Researcher: The target is a thioredoxin-like fold domain-containing protein from Geomicrobium.

Target sequence: MIAELSEQQFNEYERGYVLVVSPFCYTCQIAERFVYEASKVCGIEGSVYKINLQLTKHVAEKEQIMSVPTLLYKDGEHRERLVTMKSVLNVVHWMSAREEEH

Starting minibinder: NSEEAKREFAAQNEMGDVLRERVEKLVKEKPNLSDEEYLKELKKIIKEIWKKLSKKYPYELKEAMKKDEARLESVAQFGLELVKRVLAENQ

Predicted structure:
Amino acid sequence: MIAELSEQQFNEYERGYVLVVSPFCYTCQIAERFVYEASKVCGIEGSVYKINLQLTKHVAEKEQIMSVPTLLYKDGEHRERLVTMKSVLNVVHWMSAREEEH
Amino acid sequence: NSEEAKREFAAQNEMGDVLRERVEKLVKEKPNLSDEEYLKELKKIIKEIWKKLSKKYPYELKEAMKKDEARLESVAQFGLELVKRVLAENQ
Repeated sequence: MIAELSEQQFNEYERGYVLVVSPFCYTCQIAERFVYEASKVCGIEGSVYKINLQLTKHVAEKEQIMSVPTLLYKDGEHRERLVTMKSVLNVVHWMSAREEEH
Repeated sequence: NSEEAKREFAAQNEMGDVLRERVEKLVKEKPNLSDEEYLKELKKIIKEIWKKLSKKYPYELKEAMKKDEARLESVAQFGLELVKRVLAENQ
């Protein structure tokens, strides 16, 4: 499935996707499946990770995470996020847009 | 929906805070349990937390209150990770 990052690893992760989840989140397992399958379709499995918000509270505050699941795209200081993951295709479209050069 | 999502998020964070508190107490009282024994204790604790918080947040935790064995096991594994962190801090 998707590998989990520590807070330090999140801070060092420069470019890619991080799915923000919580162990108490009833939709997070479904979202993880969507994100995992979408990453395979997009050919970017190695650029997708997750963090457990209950173990990384400082990240939640710094990144202003207000809900879970949240799919975060990082590129240096640049941030984009997807908070509604309705389907694998929905996530594929979102990831593909980030992967395009422009 | 956005407002509802924020309240659900806050309620889930309270569940995390309560579980941490109970884990610290469990480790203090029973510091030498095996992983299997900790998981049994954690499942009891999690059920108590769910029962208590379902009365406080029946609206905000509607889906989270749907108990099943897989969900209970998943939260218990998170609890075990907290146990291990507390044990490491006590070293």

Modeller: The complexes are models, and every binding outcome is predicted from them rather than measured.

Researcher: What comes of changing the binder's phenylalanine 9 to valine and alanine 64 to leucine?

Modeller: Phe9, on helix 1, rests against target Leu53, Ile65, Met66, Ser67 and Val68, while Ala64, on helix 3, grazes target Phe24. Computed binding is about unchanged. Val9 reaches only target Ser67, but Leu64 meets Phe24 and binder Gln12 gains a hydrogen bond to target Ser22, which may compensate. The starting design remains the baseline.

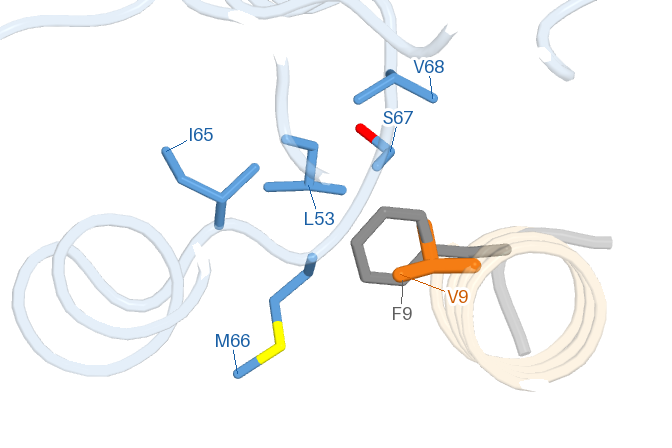
Phenylalanine 9 to valine beside target Leu53 and Ile65 through Val68, with the old side chain gray, the new one orange and target residues blue. Here and below, any dashes link polar atoms that lie close in one sampled model; a bond that most other predictions lack is treated as absent in the text.

Researcher: How about leucine 19 to arginine with arginine 20 to lysine?

Modeller: Both sit on helix 1. Leu19 touches target Phe24, and Arg20 hydrogen-bonds to the backbone of target Gln54, near the like charge of Lys57. The mutant is far inferior by the score. It has no reliable placement on the target, so I can only suspect that a charge suits Phe24 poorly.

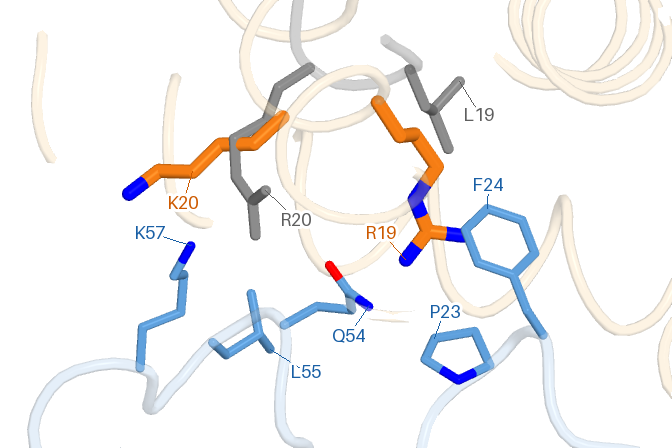
Leucine 19 to arginine and arginine 20 to lysine, near target Phe24, Gln54 and Lys57.

Researcher: And glutamine 12 to glutamate with asparagine 13 to serine?

Modeller: On helix 1, Gln12 lies against target Phe24 and Asn13 hydrogen-bonds to target Gln54. Computed binding goes down. The mutant's position is uncertain, leaving no dependable contacts to show which swap is responsible.

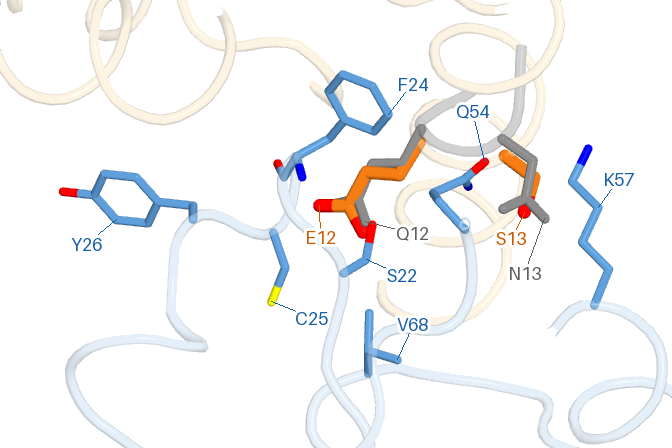
Glutamine 12 to glutamate and asparagine 13 to serine, near target Ser22, Phe24 and Gln54.

Researcher: What about asparagine 13 to glutamine and alanine 64 to lysine?

Modeller: Asn13 has that bond to target Gln54, and Ala64 just reaches target Phe24. The score is essentially level, so the baseline stays. Gln13 preserves the bond, as another amide plausibly would. Lys64 only brushes target Tyr26, which loses its contact with binder Glu63.

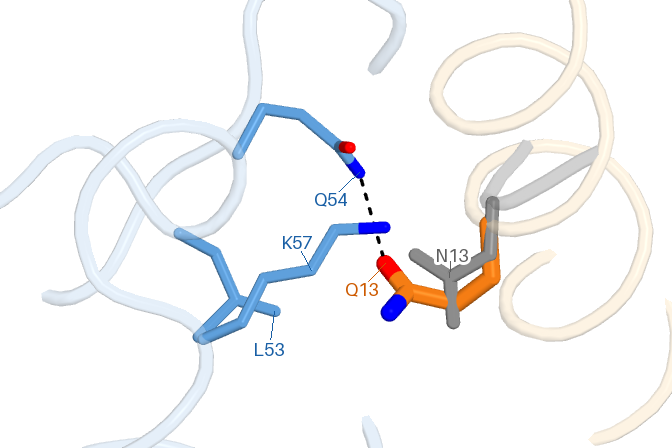
Asparagine 13 to glutamine, with target Leu53, Gln54 and Lys57.

Researcher: Suppose the swaps are methionine 15 to leucine and alanine 64 to serine.

Modeller: Met15, on helix 1, leans on target Phe24, which Ala64 skims. Computed binding holds steady, and neither swap is kept. Leu15 still covers the ring, suggesting that either hydrophobic side chain serves. Ser64 stays marginal, and binder Glu63 again leaves target Tyr26.

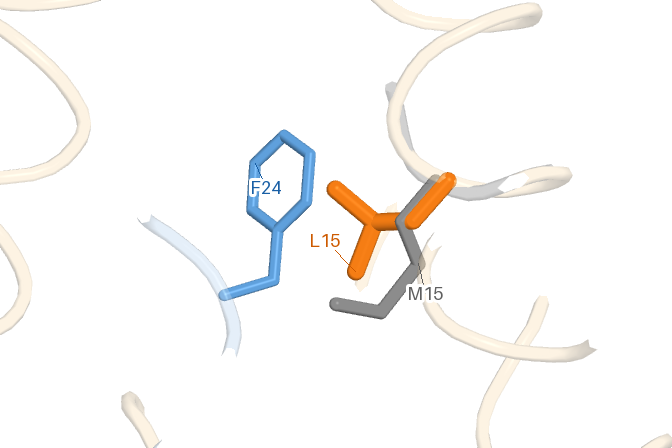
Methionine 15 to leucine, next to target Phe24.

Researcher: How does glutamine 12 to serine fare with glutamate 81 to methionine?

Modeller: Gln12 contacts target Phe24, and Glu81, on helix 4, contacts target Leu55. By the score, this mutant roughly ties the baseline, which stands. Both contacts survive, and Ser12 adds hydrogen bonds to target Ser22 and Gln54. Binder Ala5 makes a backbone bond with target Val68, and binder Glu8 meets target Cys25. The contacts don't explain why these additions bring no gain.

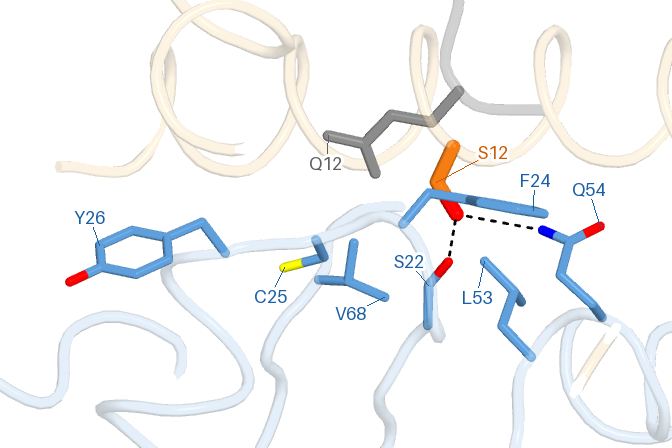
Glutamine 12 to serine, among target Ser22, Phe24, Cys25, Gln54 and Val68.

Researcher: What happens with lysine 67 to serine and phenylalanine 78 to asparagine?

Modeller: Lys67 is in a loop with no lasting target contact. Phe78, on helix 4, lies against target Pro23, Phe24, Gln54 and Leu55. Computed binding goes up, and both swaps enter the baseline. Asn78 keeps Pro23 and hydrogen-bonds to target Asn52 and Gln54, while Ser67 stays unengaged. Binder Trp50 now reaches target Phe24, binder Val75 reaches Pro23, and the backbone of binder Gly16 bonds to Gln54 as Asn13 lets go. A smaller, polar residue at 78 may let the helices settle differently, though its effect isn't isolated.

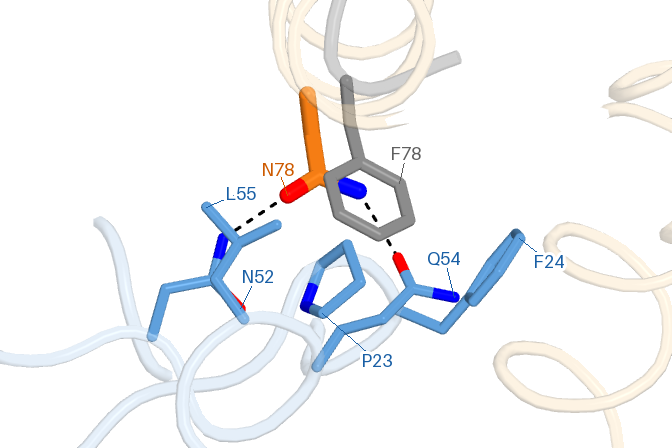
Phenylalanine 78 to asparagine, with target Pro23, Phe24, Asn52, Gln54 and Leu55.

Researcher: And phenylalanine 9 to tyrosine with isoleucine 46 to phenylalanine?

Modeller: Phe9 occupies the target patch around Leu53 and Ile65, and Ile46, on helix 2, lightly touches target Phe24. Computed binding goes down sharply. No trustworthy arrangement emerges. Burying a hydroxyl or crowding the binder's core could be the cause, but both are guesses.

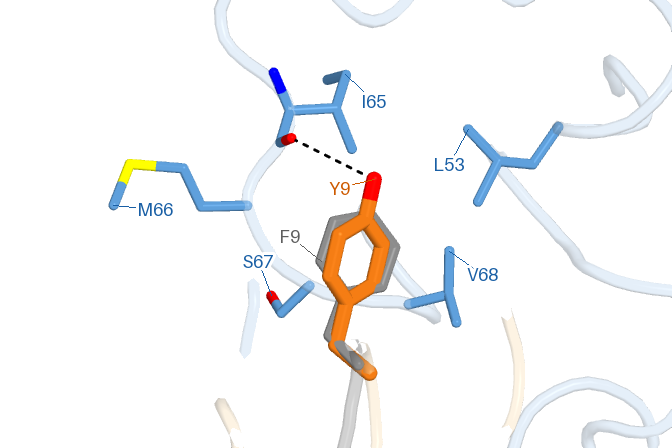
Phenylalanine 9 to tyrosine, beside target Leu53 and Ile65 through Val68.

Researcher: What of glutamate 63 to methionine and leucine 82 to asparagine?

Modeller: Glu63, on helix 3, rests on target Tyr26, and Leu82, on helix 4, on target Gln54 and Leu55. The score rates this pair as greatly inferior. The complex is too uncertain to read, although losing a nonpolar partner for Leu55 might contribute.

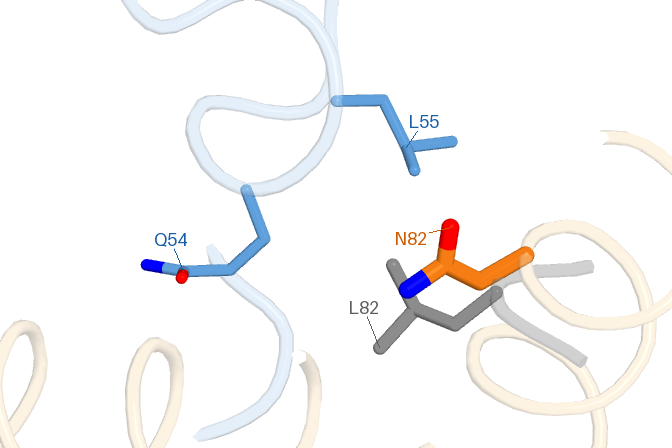
Leucine 82 to asparagine, near target Gln54 and Leu55.

Researcher: How about asparagine 13 to aspartate with alanine 64 to methionine?

Modeller: In this baseline Asn13 has no stable partner, and Ala64 grazes target Phe24 and Tyr26. The mutant is superior by the score and becomes the baseline. Asp13 touches target Leu53, hydrogen-bonds to Gln54 through both backbone and side chain, and forms a salt bridge with Lys57. Binder Asp17 and Arg20 gain contacts with Gln54, and binder Leu19 with target Pro23, while binder Gln12, Gly16 and Glu63 lose contacts. Since Met64 remains peripheral, the new charge pairing seems the likelier explanation, but the swaps aren't separated.

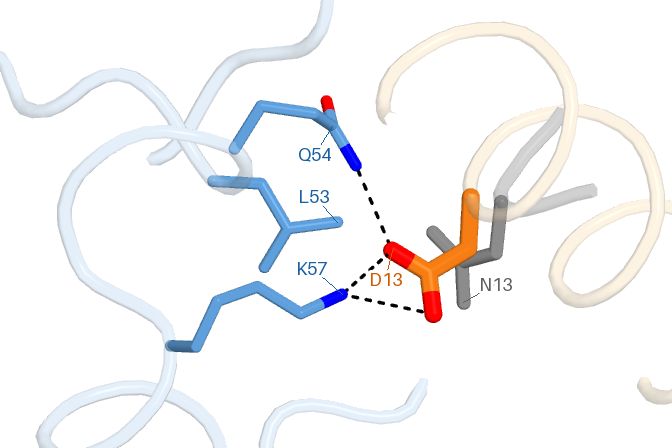
Asparagine 13 to aspartate, with target Leu53, Gln54 and Lys57.

Researcher: What follows from arginine 20 to lysine and valine 75 to isoleucine?

Modeller: Arg20 lies along target Gln54 and Leu55, and Val75, on helix 4, touches target Phe24. Computed binding goes up, so the baseline takes both swaps. The partners stay the same and offer no clear explanation, though isoleucine may fill the space beside Phe24 more snugly. Lysine's acceptance here hints that Arg19 was the trouble in the earlier pairing.

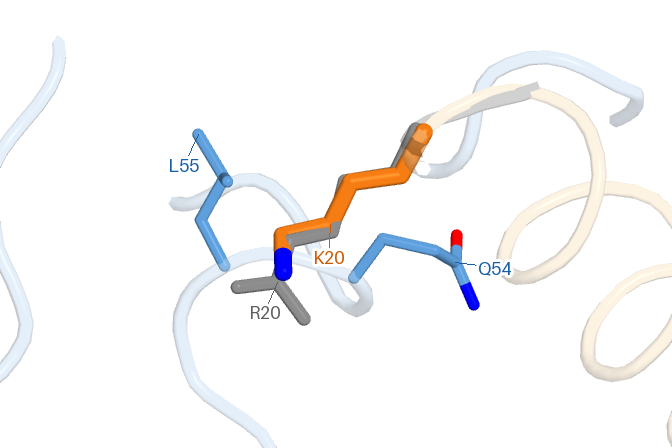
Arginine 20 to lysine, alongside target Gln54 and Leu55.

Researcher: And phenylalanine 9 to arginine with alanine 70 to methionine?

Modeller: Phe9 still spans target Leu53 and Ile65 through Val68, whereas Ala70, on helix 4, has no regular partner. This mutant is far inferior by the score. Arg9 retains only target Met66, and Met70 adds no contact. Binder Gln12 gains a bond to the backbone of target Phe24, but binder Asp13, Leu19 and Lys20 all lose some packing. A charged group probably fits this largely nonpolar patch badly.

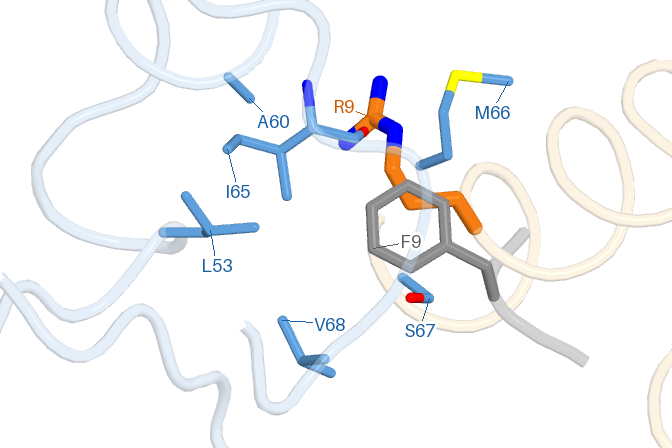
Phenylalanine 9 to arginine, near target Leu53, Ala60 and Ile65 through Val68.

Researcher: What about aspartate 13 to tyrosine and methionine 15 to lysine?

Modeller: Asp13 engages target Leu53, Gln54 and Lys57, and Met15 covers target Phe24. Computed binding goes down a long way. Tyr13 touches Leu53 and Lys57 and keeps the backbone bond to Gln54, but the salt bridge and side-chain bond are gone. Lys15 puts a charged residue against Phe24. Either change could be costly.

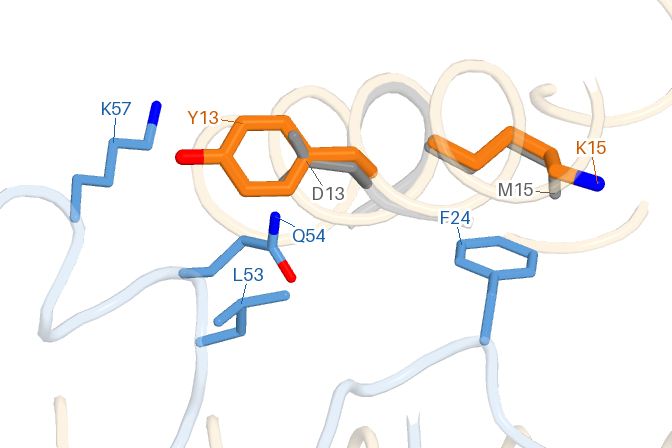
Aspartate 13 to tyrosine and methionine 15 to lysine, with target Phe24, Leu53, Gln54 and Lys57.

Researcher: Suppose the mutant has glycine 16 to histidine and asparagine 78 to phenylalanine.

Modeller: Gly16, on helix 1, skims target Phe24 and Gln54. Asn78 now sits against target Pro23, bonding to its backbone and to target Gln29. By the score, the result is much inferior. The binder cannot be placed with confidence. Two bulky rings might crowd the interface, and phenylalanine cannot supply asparagine's side-chain hydrogen bonds.

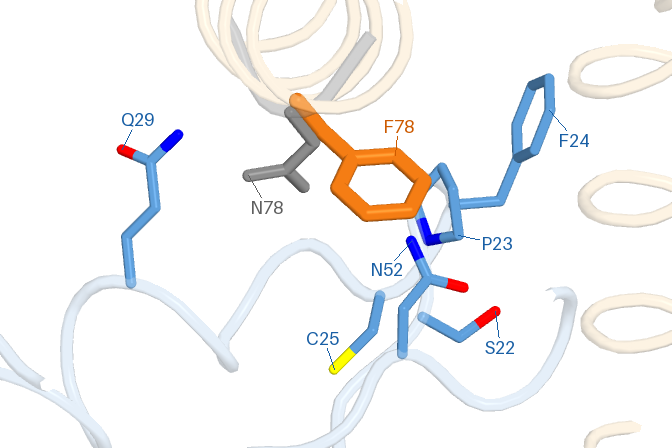
Asparagine 78 to phenylalanine, laid onto the earlier design's pose near target Pro23, Phe24, Gln29 and Asn52.

Researcher: What if glycine 16 to histidine comes with phenylalanine 9 to alanine?

Modeller: Gly16 lies close to target Phe24 and Gln54, and Phe9 covers the patch around target Ile65. Computed binding goes down steeply. Ala9 has no consistent contact, while His16 presses on target Pro23 and Gln54. Binder Asp13 loses target Leu53 and its backbone bond to Gln54, and binder Asp17 loses its Gln54 bond too. Helix 1 may be shifting, through lost anchoring, added bulk or both.

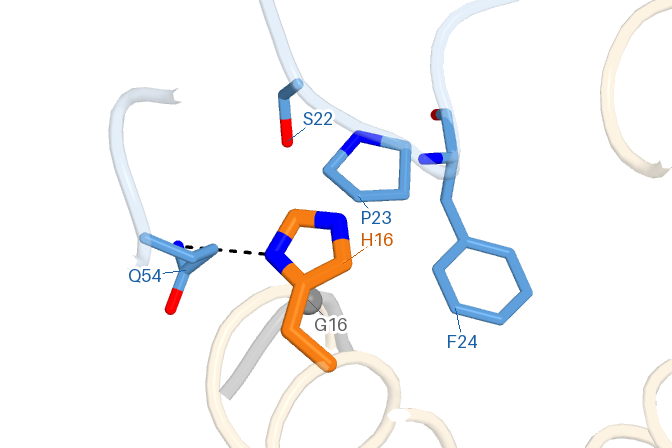
Glycine 16 to histidine, among target Ser22, Pro23, Phe24 and Gln54.

Researcher: How do aspartate 13 to serine and leucine 82 to lysine fare?

Modeller: Asp13 holds target Leu53, Gln54 and Lys57, and Leu82 touches target Leu55. Together the swaps are far inferior by the score. Without a dependable model of the complex, I can only infer a cost from removing the negative charge or placing a positive one beside Leu55.

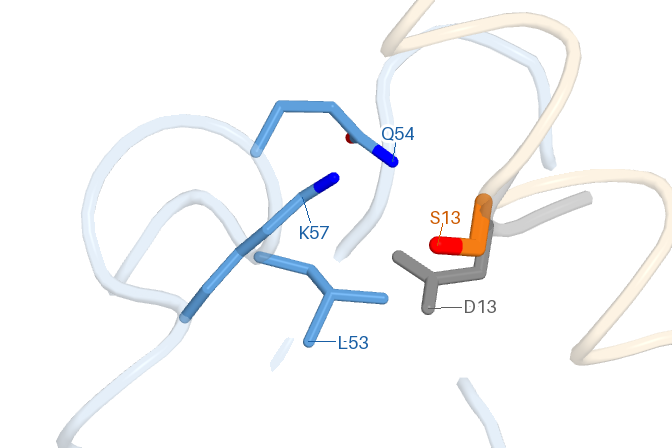
Aspartate 13 to serine, with target Leu53, Gln54 and Lys57.

Researcher: And asparagine 78 to glycine with glutamate 81 to aspartate?

Modeller: Asn78 bonds to target Pro23 and Gln29. Glu81 forms a salt bridge with target Lys50, close to the like charge of target Glu32. Computed binding goes down. Asp81 keeps the bridge, but Gly78 hardly reaches either partner. The missing hydrogen bonds are a plausible cause, and both replacements also tend to destabilize helices.

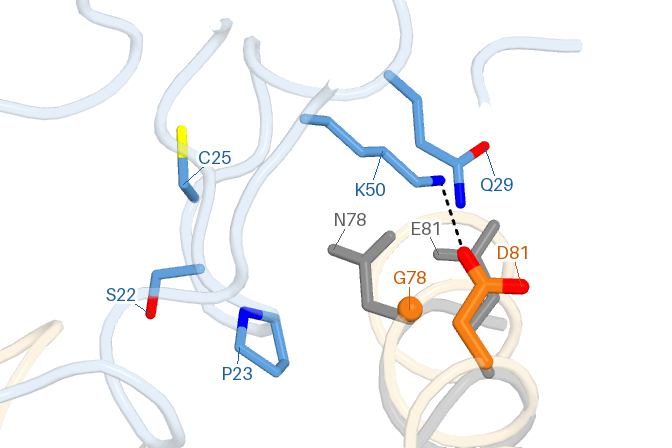
Asparagine 78 to glycine and glutamate 81 to aspartate, near target Pro23, Gln29 and Lys50.

Researcher: What comes of aspartate 17 to serine and isoleucine 49 to valine?

Modeller: Asp17, on helix 1, bonds to target Gln54 and pairs with the charge of target Lys57. Ile49, on helix 2, touches target Phe24. The score marks this mutant as greatly inferior. Ser17 hydrogen-bonds to both partners but cannot form a salt bridge. Binder Val49 and Met15 lose Phe24, although Leu82 gains it, and binder Asp13 loses part of its hold. Weaker charge pairing and a looser pocket may both matter.

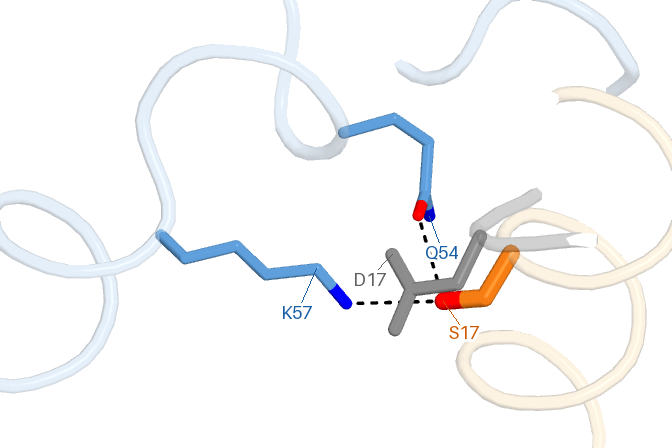
Aspartate 17 to serine, beside target Gln54 and Lys57.

Researcher: What about phenylalanine 9 to serine with leucine 19 to methionine?

Modeller: Phe9 lies across target Leu53 and Ile65 through Val68, and Leu19 meets target Pro23 and Phe24. Computed binding goes down heavily. Met19 keeps both partners, while Ser9 makes just a hydrogen bond to the backbone of target Met66. Binder Asp13 loses Leu53 and its backbone bond to target Gln54, and binder Asp17 trades its side-chain bond to Gln54 for a backbone one. In this baseline, the Phe9 ring may help position those aspartates.

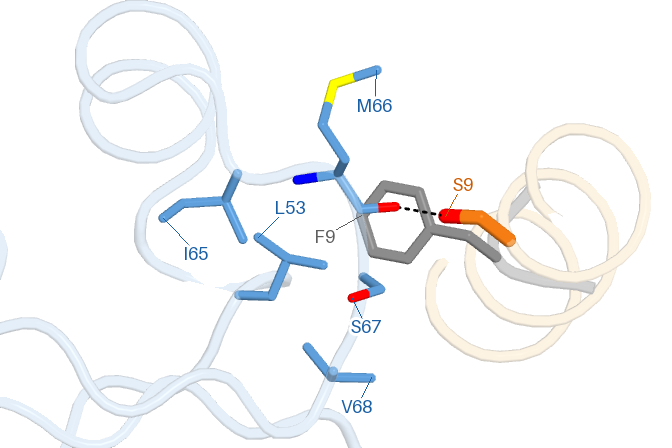
Phenylalanine 9 to serine, with target Leu53 and Ile65 through Val68.

Researcher: Which design is best overall?

Modeller: It carries asparagine 13 to aspartate, arginine 20 to lysine, alanine 64 to methionine, lysine 67 to serine, valine 75 to isoleucine and phenylalanine 78 to asparagine. It is far superior to the start by the score, and its interface is confidently predicted.

Final sequence: NSEEAKREFAAQDEMGDVLKERVEKLVKEKPNLSDEEYLKELKKIIKEIWKKLSKKYPYELKEMMKSDEARLESIAQNGLELVKRVLAENQ

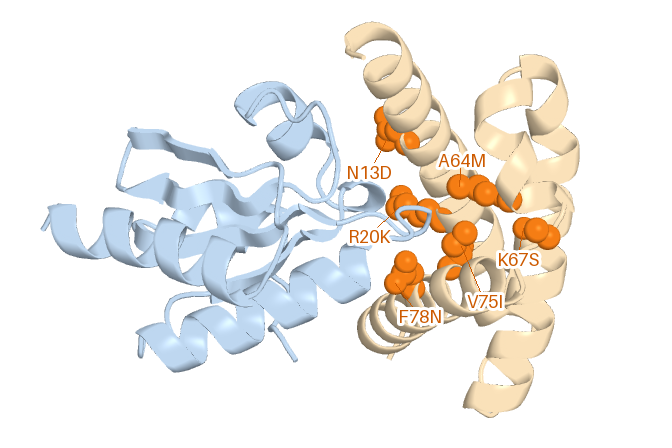
The whole final complex, with the target pale blue, the binder pale orange and side chains that differ from the start as orange spheres.

Researcher: What does this target want from a binder?

Modeller: The predictions favor a hydrophobic pocket around target Phe24, built from binder Met15, Leu19, Ile46, Ile49, Trp50 and Ile75. Beside it, they favor aspartates at binder positions 13 and 17, facing target Gln54 and Lys57, and a compact hydrogen-bonding residue, asparagine, at 78, facing target Pro23 and Gln29. Phenylalanine is preferred at 9: valine is tolerated alongside Leu64 in the starting design, but every later mutant replacing the ring fares far worse.

Around the rim, binder Lys20, Leu82 and Arg85 cover target Leu55, and binder Arg71 and Ser74 meet target Tyr26. Binder Glu81 and Arg85 form salt bridges with target Lys50 and Glu4, respectively. Position 64 accepts varied side chains.

Because the swaps come in pairs, individual blame is tentative. Still, the predictions argue against positive charge at binder positions 15 and 19, bulk at 16, polar residues at 82, glycine or phenylalanine at 78, and giving up either aspartate facing target Lys57.